The target is a HotDog ACOT-type domain-containing protein.

Target sequence: MRQPGDISFRTRKWVKPEDLNANGTLFGGSLLRWIDEEAAIYAIVQLGNRRAVTKYMSEIEFVSSAVEGDLIEMGLTATRFGRTSLTMRAQVRNMITRELILSIDKIVFVSLDENGEPVPHGYTEITYDRDRIPAPTSPRRPQL

Starting binder sequence: EIDFDRYDILAILLDPAALRDDDDDDDFDFEEAAADPDIIIVKIRLGFSSADEPVPVFLRRKR

Backbone model:
């Protein structure tokens, strides 16, 4: 059974030449972009709401670098369910050595209604399933 | 481009409109940080697939 705060490293990336900055190390912007995408997916799963938005990130630590050919892994976990918000933390590490590359202690999402206003989500604990995501309501392809 | 050997990223504010929500235990005080002379604020395009607009990034030089 998982505990709040335990990180499951579910996403892996192979660092490629196009991911590098001019100095030949993994570009920090690429890392943050990948984390924001993974965090948004995680928030949708936890809140059952595709309208959730990232409010801010804080306590960001770049601990070590990655270079071309490294295998890295990323993970996130919720740390707090507010009334309308979700706080999570993230880590990125070398998949082989487990050396920490990046840590973000706070990523805050806000659940929004269709008018862009904060809305209570009704959850207090992590789900490890896809039980909160509603089925699609639109056809994948419109009729002629 | 941020030199991560020389700077710590304290916070990134991605959606200022969402700040009107007062629900979270906000450990980072954006108003206090904006007034702090040791904190540098720059707008950086982070390459998010859903957003091309530069966002405020709050920096402090490493010791």
């Amino acid at each position: 059974m998982r505990q709040p705060g335990d990180i499951s490293f579910r996403t892996r990336k192979w660092v490629k030449p196009e991911d590098l900055n001019a100095n030949g190390t993994l570009f920090g912007g690429s890392l943050l972009r990948w984390i924001d995408e993974e965090a948004a997916i995680y928030a949708i799963v936890q809140l059952g709401n595709r309208r959730a938005v990232t409010k801010y990130m804080s306590e960001i630590e770049f601990v070590s670098s990655a270079v071309e050919g490294d295998l890295i892994e990323m993970g996130l976990t919720a740390t707090r369910f507010g009334r309308t918000s979700l706080t999570m933390r993230a880590q990125v590490r070398n998949m082989i050595t487990r050396e920490l590359i990046l840590s973000i202690d706070k990523i805050v999402f806000v659940s929004l209604d269709e008018n862009g206003e904060p809305v209570p989500h009704g959850y207090t604990e992590i789900t490890y399933d896809r039980d909160r995501i509603p089925a699609p309501t639109s056809p994948r392809r419109p009729q002629l | 481009e941020i030199d991560f050997d020389r700077y710590d990223i304290l916070a990134i504010l991605l959606d200022p409109a969402a700040l009107r929500d007062d629900d979270d235990d906000d450990d980072f005080d954006f108003e206090e940080a904006a007034a702090d002379p040791d904190i540098i604020i720059v707008k950086i395009r982070l390459g998010f697939s859903s957003a091309d607009e530069p966002v405020p990034v709050f920096l402090r030089r490493k010791r």

All structures and binding effects described here were computed, not measured.

## Trial 1: E1R/F4L

Both changes fell in the binder's N-terminal loop, where Glu1 rested against target Phe27, and Phe4 against target Gly28 and Phe62. The variant ranked about the same, and the starting design remained the parent sequence. Arg1 only grazed target Phe27, Leu4 kept just Phe62, and binder Ile9 drew away from target Ile60. These small losses were apparently tolerable.

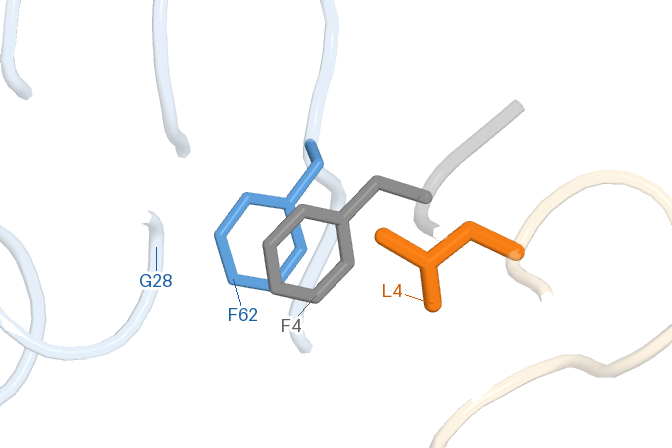
F4L beside target Gly28 and Phe62, with the old side chain in gray, the new one in orange and target residues in blue. Here and below, any dashes link polar atoms that lie close in one sampled model; the text follows the consensus of the predictions, so the two can differ.

## Trial 2: I12F/D23Y

Ile12, in the binder's first strand, paired its backbone with target Met57 and lay against Leu32 and Ile60. Binder loop residue Asp23 hydrogen-bonded to the target backbone from Arg83 to Ser85. Predicted binding was far weaker, and the pair was discarded. The binder could no longer be placed reliably. Either ring might have disrupted a close fit, but their effects could not be separated.

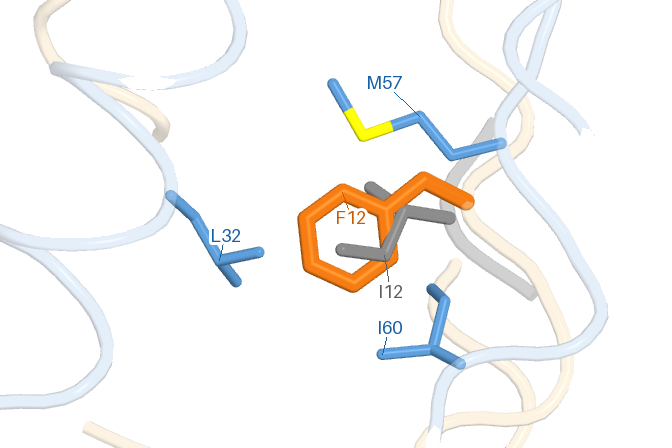
I12F with target Leu32, Met57 and Ile60.

## Trial 3: I12R/D21Q/S49K

Binder Ile12 was replaced again, along with two loop residues: Asp21, which hydrogen-bonded to target Lys55 and Thr84 and touched Pro118, and Ser49, which had no lasting contact. The calculation strongly disfavored this set, so the parent sequence stood. No dependable binding geometry emerged. Putting a charge beside hydrophobic target Leu32 and Ile60 is a plausible cause, though the other changes may have contributed.

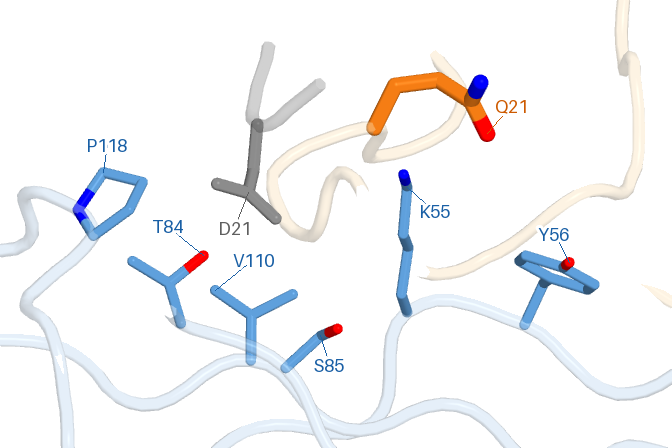
D21Q, with the variant laid onto the parent's pose, among target Lys55, Tyr56, Thr84, Ser85, Val110 and Pro118.

## Trial 4: L46F

Leu46, in a binder loop, only brushed Gly29 and Arg33 on a target helix. With phenylalanine there, the design ranked better and became the parent sequence. The ring settled against target Gly29 and Leu32, while the residue's backbone hydrogen-bonded to Arg33. Glycine leaves an open patch on a helix surface, which a broad ring probably covered better than leucine could.

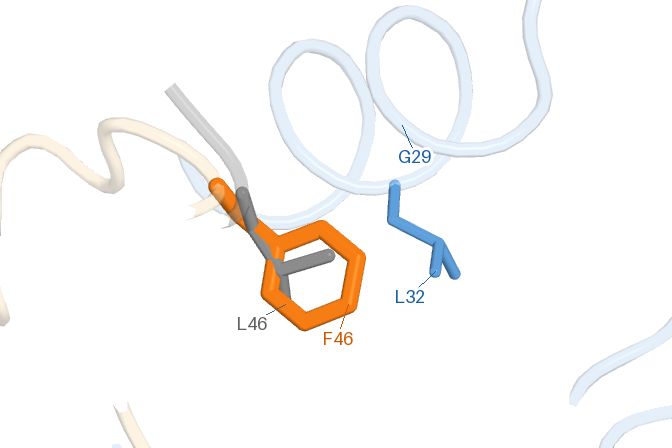
L46F next to target Gly29 and Leu32.

## Trial 5: I12W/D21N

In the new parent sequence, Ile12 still paired with target Met57 and touched Ile60, while binder Asp21 contacted target Lys55, Thr84, Val110 and Pro118. The predicted effect was negative, and neither change was kept. The binder shifted, leaving both new residues without stable partners and breaking the backbone bond from its Asp15 to target Lys55. Tryptophan may have been too bulky for the strand pairing, although Asp21 lost its charge at the same time.

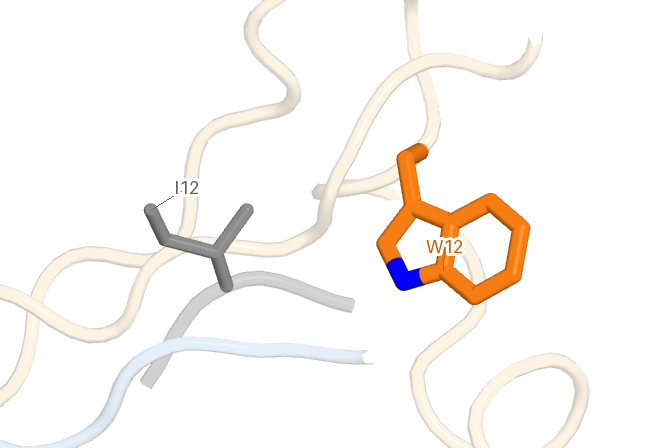
I12W, with the old binder laid onto the new pose and no target residue near enough to draw.

## Trial 6: D15N/D27W

Of these two binder loop aspartates, Asp15 made a backbone hydrogen bond with target Lys55, and Asp27 leaned on target Lys106. The pair was favored by the calculation and carried forward. Asn15 kept the backbone bond, touched target Val53 and hydrogen-bonded to the backbone of Thr54. Trp27 lay against target Arg80 and Lys106 and bonded to Thr87. Nearby, binder Asp21 and Asp22 gained salt bridges to target Lys55 and Arg83, respectively. Either change could explain the gain: asparagine can donate a hydrogen bond where aspartate cannot, and tryptophan offers more packing surface.

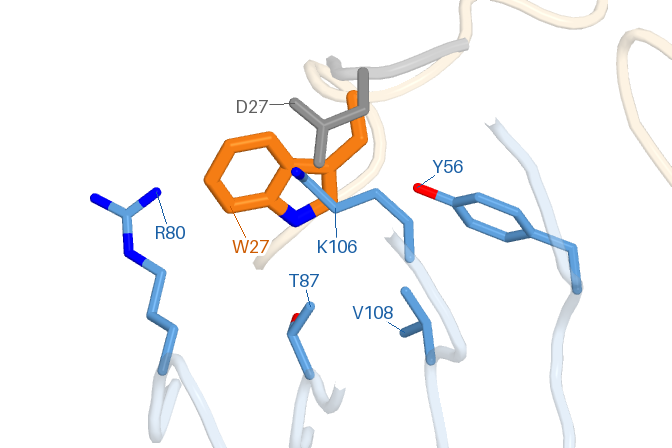
D27W among target Tyr56, Arg80, Thr87, Lys106 and Val108.

## Trial 7: F4W/I9V/E53R

Binder Phe4 touched target Phe62, the binder's strand residue Ile9 skimmed target Ile60 and Phe62, and its loop residue Glu53 had no regular partner. The variant was expected to be a stronger binder and took over as the parent sequence. Trp4 reached target Gly28 as well as Phe62, whereas Val9 and Arg53 engaged no more than their predecessors. Binder Ser50 also came against target Val53. The wider reach of the indole is an appealing explanation, but W4 was never tested apart from the other two changes.

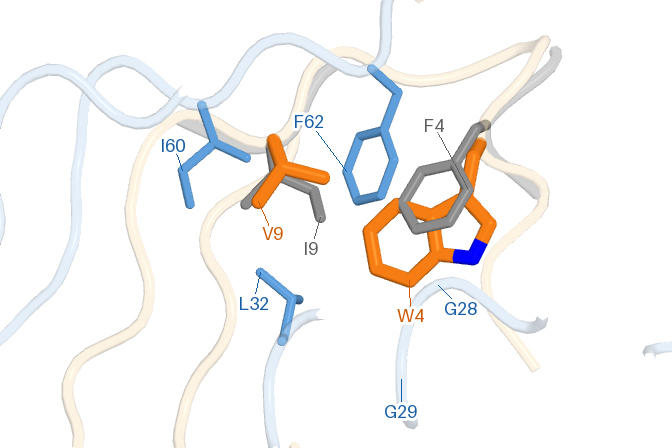
F4W and I9V near target Gly28, Gly29, Leu32, Ile60 and Phe62.

## Trial 8: L13E/S50Y

Leu13, on the binder's first strand, made only glancing contact with target Lys55 and Tyr56, and binder loop residue Ser50 sat against target Val53. This variant ranked worse and was dropped. Glu13 stayed peripheral, while Tyr50 left Val53 and just reached target Ala40. Other losses included the salt bridge from binder Arg20 to target Glu117. Tyrosine may not have fitted where serine did, or glutamate may have unsettled the strand.

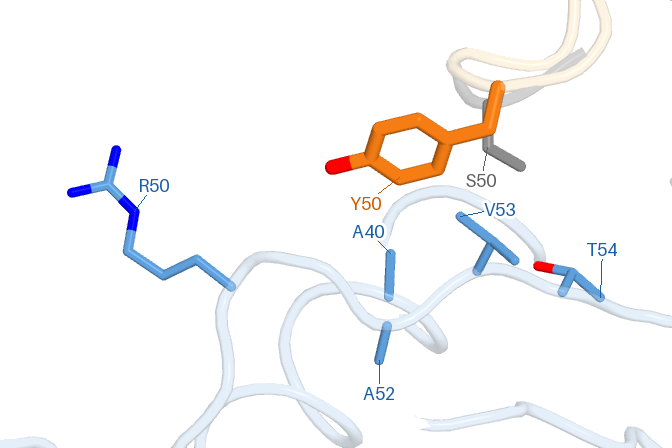
S50Y with target Ala40, Arg50, Ala52, Val53 and Thr54.

## Trial 9: F46L

This reversal removed the binder ring lying over target Gly29 and Leu32. Predicted binding was weaker, so Phe46 stayed. Leucine held on to Leu32 but lost Gly29 and the backbone bond to target Arg33. Neighboring binder Phe48 also gave up target Leu32, Arg33 and Met57 for Glu37, suggesting that Phe46 helped position the whole loop.

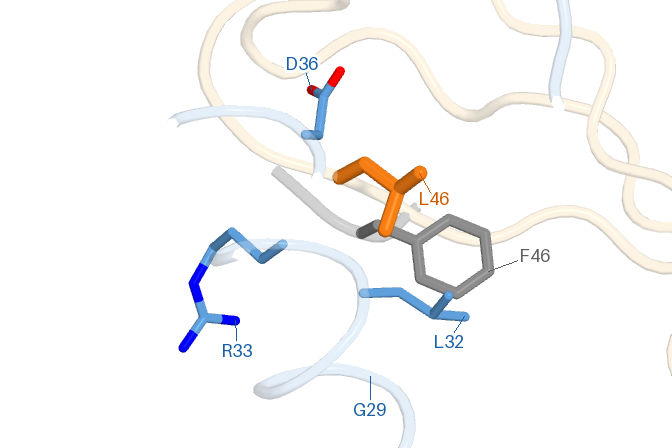
F46L beside target Gly29, Leu32, Arg33 and Asp36.

## Trial 10: L14F/D26F

Binder Leu14, just past the first strand, nestled against target Thr54 and Tyr56 and paired its backbone with Lys55. Binder Asp26 formed a salt bridge to that same lysine. The predicted effect was strongly negative, and the parent sequence was retained. Phe14 added contacts with target Asp36 and Met57, but Phe26 lost the salt bridge, binder Phe48 left target Leu32 and Met57, and binder Phe46 lost its bond to target Arg33. The new ring at 14 may have crowded Phe48 aside, and the missing charge may have added to the cost.

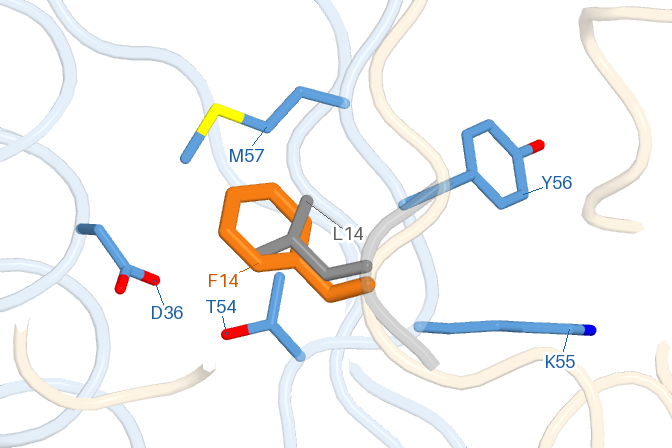
L14F among target Asp36, Thr54, Lys55, Tyr56 and Met57.

## Trial 11: D22Q

Asp22, in the binder's acidic loop, formed a salt bridge with target Arg83. Predicted binding was essentially unchanged, and the change was not adopted. Gln22 found no persistent partner, so the bridge seems to have been worth little, as is common for ion pairs open to solvent.

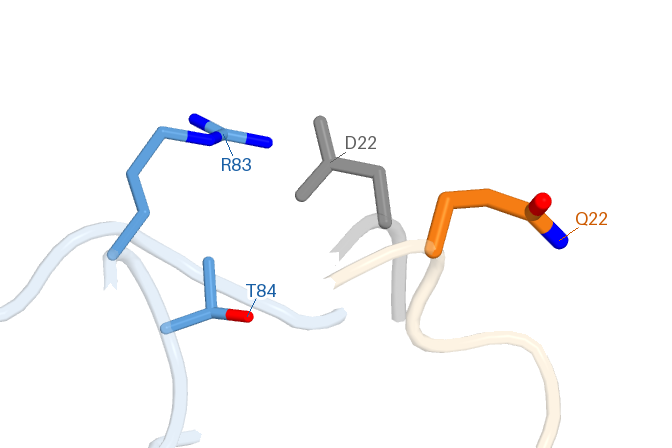
D22Q near target Arg83 and Thr84.

## Trial 12: D23N/F46L/S50D

Binder Asp23 hydrogen-bonded to the target backbone at Arg83, Thr84 and Ser85, and to the Ser85 side chain. The binder's Phe46 covered target Gly29 and Leu32, and its Ser50 touched target Val53. The combination was disfavored by the calculation and set aside. Asn23 and Asp50 both disengaged, and Leu46 scarcely reached Gly29. A carboxylate generally suits a cluster of backbone NH groups better than an amide does, but F46L had already ranked worse alone, so the cost of the other changes remained uncertain.

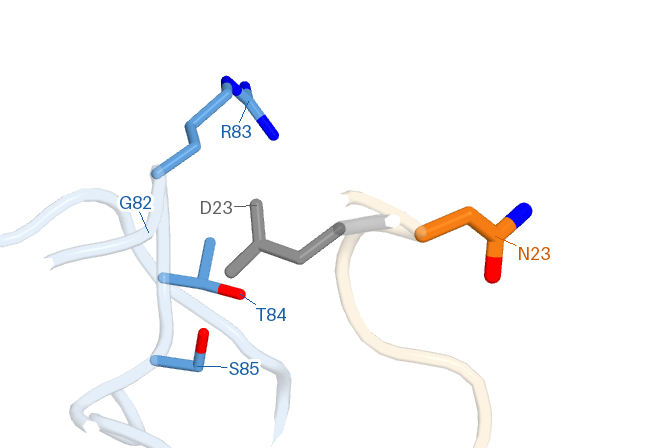
D23N beside target Gly82, Arg83, Thr84 and Ser85.

## Trial 13: W27D

Binder Trp27, here returned to aspartate, lay across target Arg80, Thr87 and Lys106, with hydrogen bonds to Thr87 and Tyr56. The predicted effect was neutral, and the parent sequence kept tryptophan. Asp27 formed a salt bridge with target Lys55 and both touched and hydrogen-bonded to Tyr56, perhaps making up for the lost packing. This hints that D15N mattered more in trial 6, although the surrounding sequence had since changed.

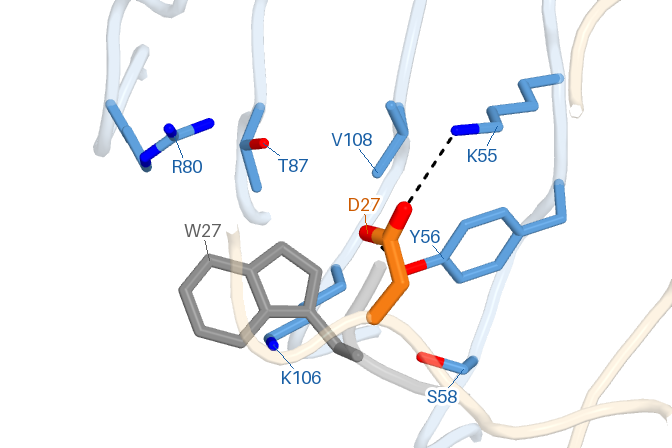
W27D among target Lys55, Tyr56, Ser58, Arg80, Thr87, Lys106 and Val108.

## Trial 14: R53Y

Binder loop residue Arg53 had no consistent contact with the target. The tyrosine variant ranked about level with the parent sequence and was not taken up. Tyr53 was equally uninvolved, so this position probably lay outside the working interface.

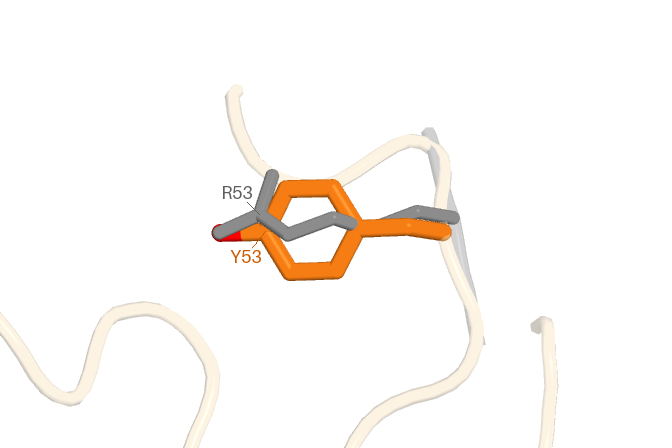
R53Y, with no target residue close enough to be shown.

## Trial 15: V9T

Val9, in the binder's first strand, sat at the fringe of target Ile60 and Phe62. The calculation had no clear preference, so valine remained. Thr9 made fuller contact with Ile60. Both side chains are beta-branched, similar in size and comfortable in strands, which likely made them interchangeable here.

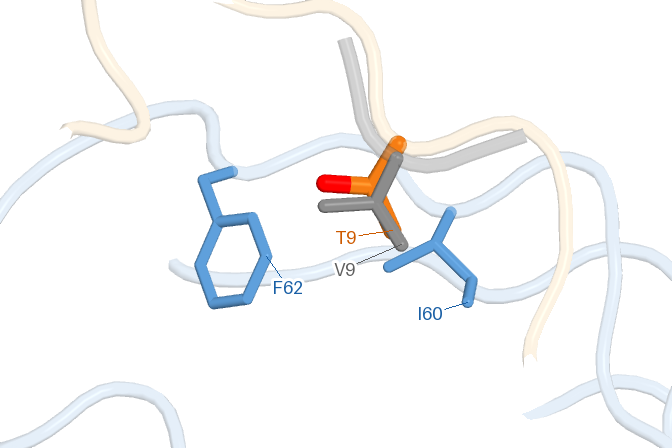
V9T next to target Ile60 and Phe62.

## Trial 16: D25Y/D26H

In the binder's acidic loop, Asp25 formed a salt bridge with target Arg80, and Asp26 with target Lys55. Predicted binding stayed about the same, leaving the parent sequence in place. Tyr25 lay against Arg80 and hydrogen-bonded to target Ser85, while His26 only skirted target Lys55 and Tyr56. Either the bridges contributed little or the tyrosine contacts may have offset their loss.

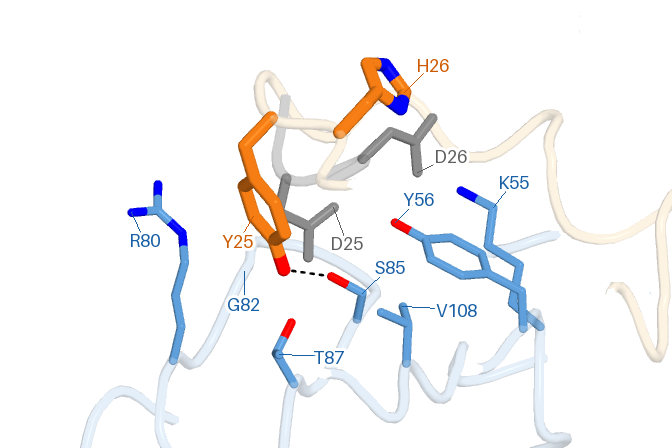
D25Y and D26H with target Lys55, Tyr56, Arg80, Gly82, Ser85, Thr87 and Val108.

## The final design and what the predictions favor

The best design came from trial 7. It carried F4W/I9V/D15N/D27W/L46F/E53R and ranked far better than the start.

Final sequence: EIDWDRYDVLAILLNPAALRDDDDDDWFDFEEAAADPDIIIVKIRFGFSSADRPVPVFLRRKR

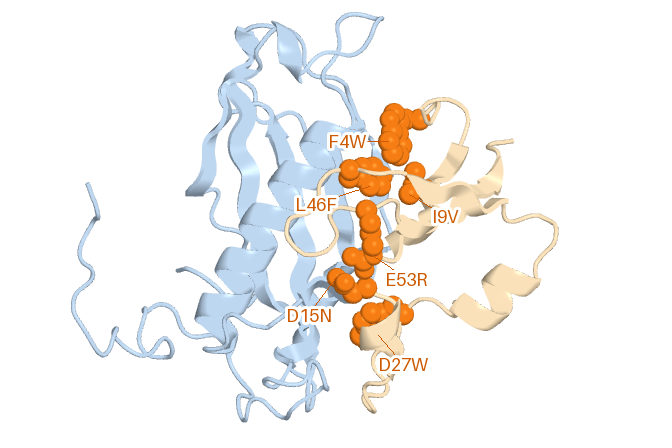
The whole final complex, with the target in pale blue, the binder in pale orange and side chains that differ from the start as orange spheres.

The predictions favor a binder that pairs its backbone with the target strand at Lys55 and Met57 and covers the nearby helix with aromatic rings. The clearest preference is for phenylalanine over leucine at binder position 46, above target Gly29 and Leu32, with binder Phe48 alongside. Binder Trp4, over target Gly28 and Phe62, and binder Asn15, bonding to the backbone of target Thr54, also belong to favored designs, though each arrived with other changes.

Along the paired strand, the predictions favor keeping medium-sized aliphatic side chains at binder positions 12 and 14. In the loops they favor retaining binder Asp21 near target Lys55, binder Asp23 against the target backbone from Arg83 to Ser85, and the small binder Ser50 by target Val53. All of these preferences rest on combined changes. Binder positions 9, 22, 27 and 53 tolerated the single changes tried, and 25 and 26 tolerated a joint one.

The calculations suggest avoiding aromatic or charged residues at binder position 12, loss of the aspartates at 21 and 23, and added bulk that wins local contacts while pushing binder Phe46 and Phe48 out of their places on the target helix.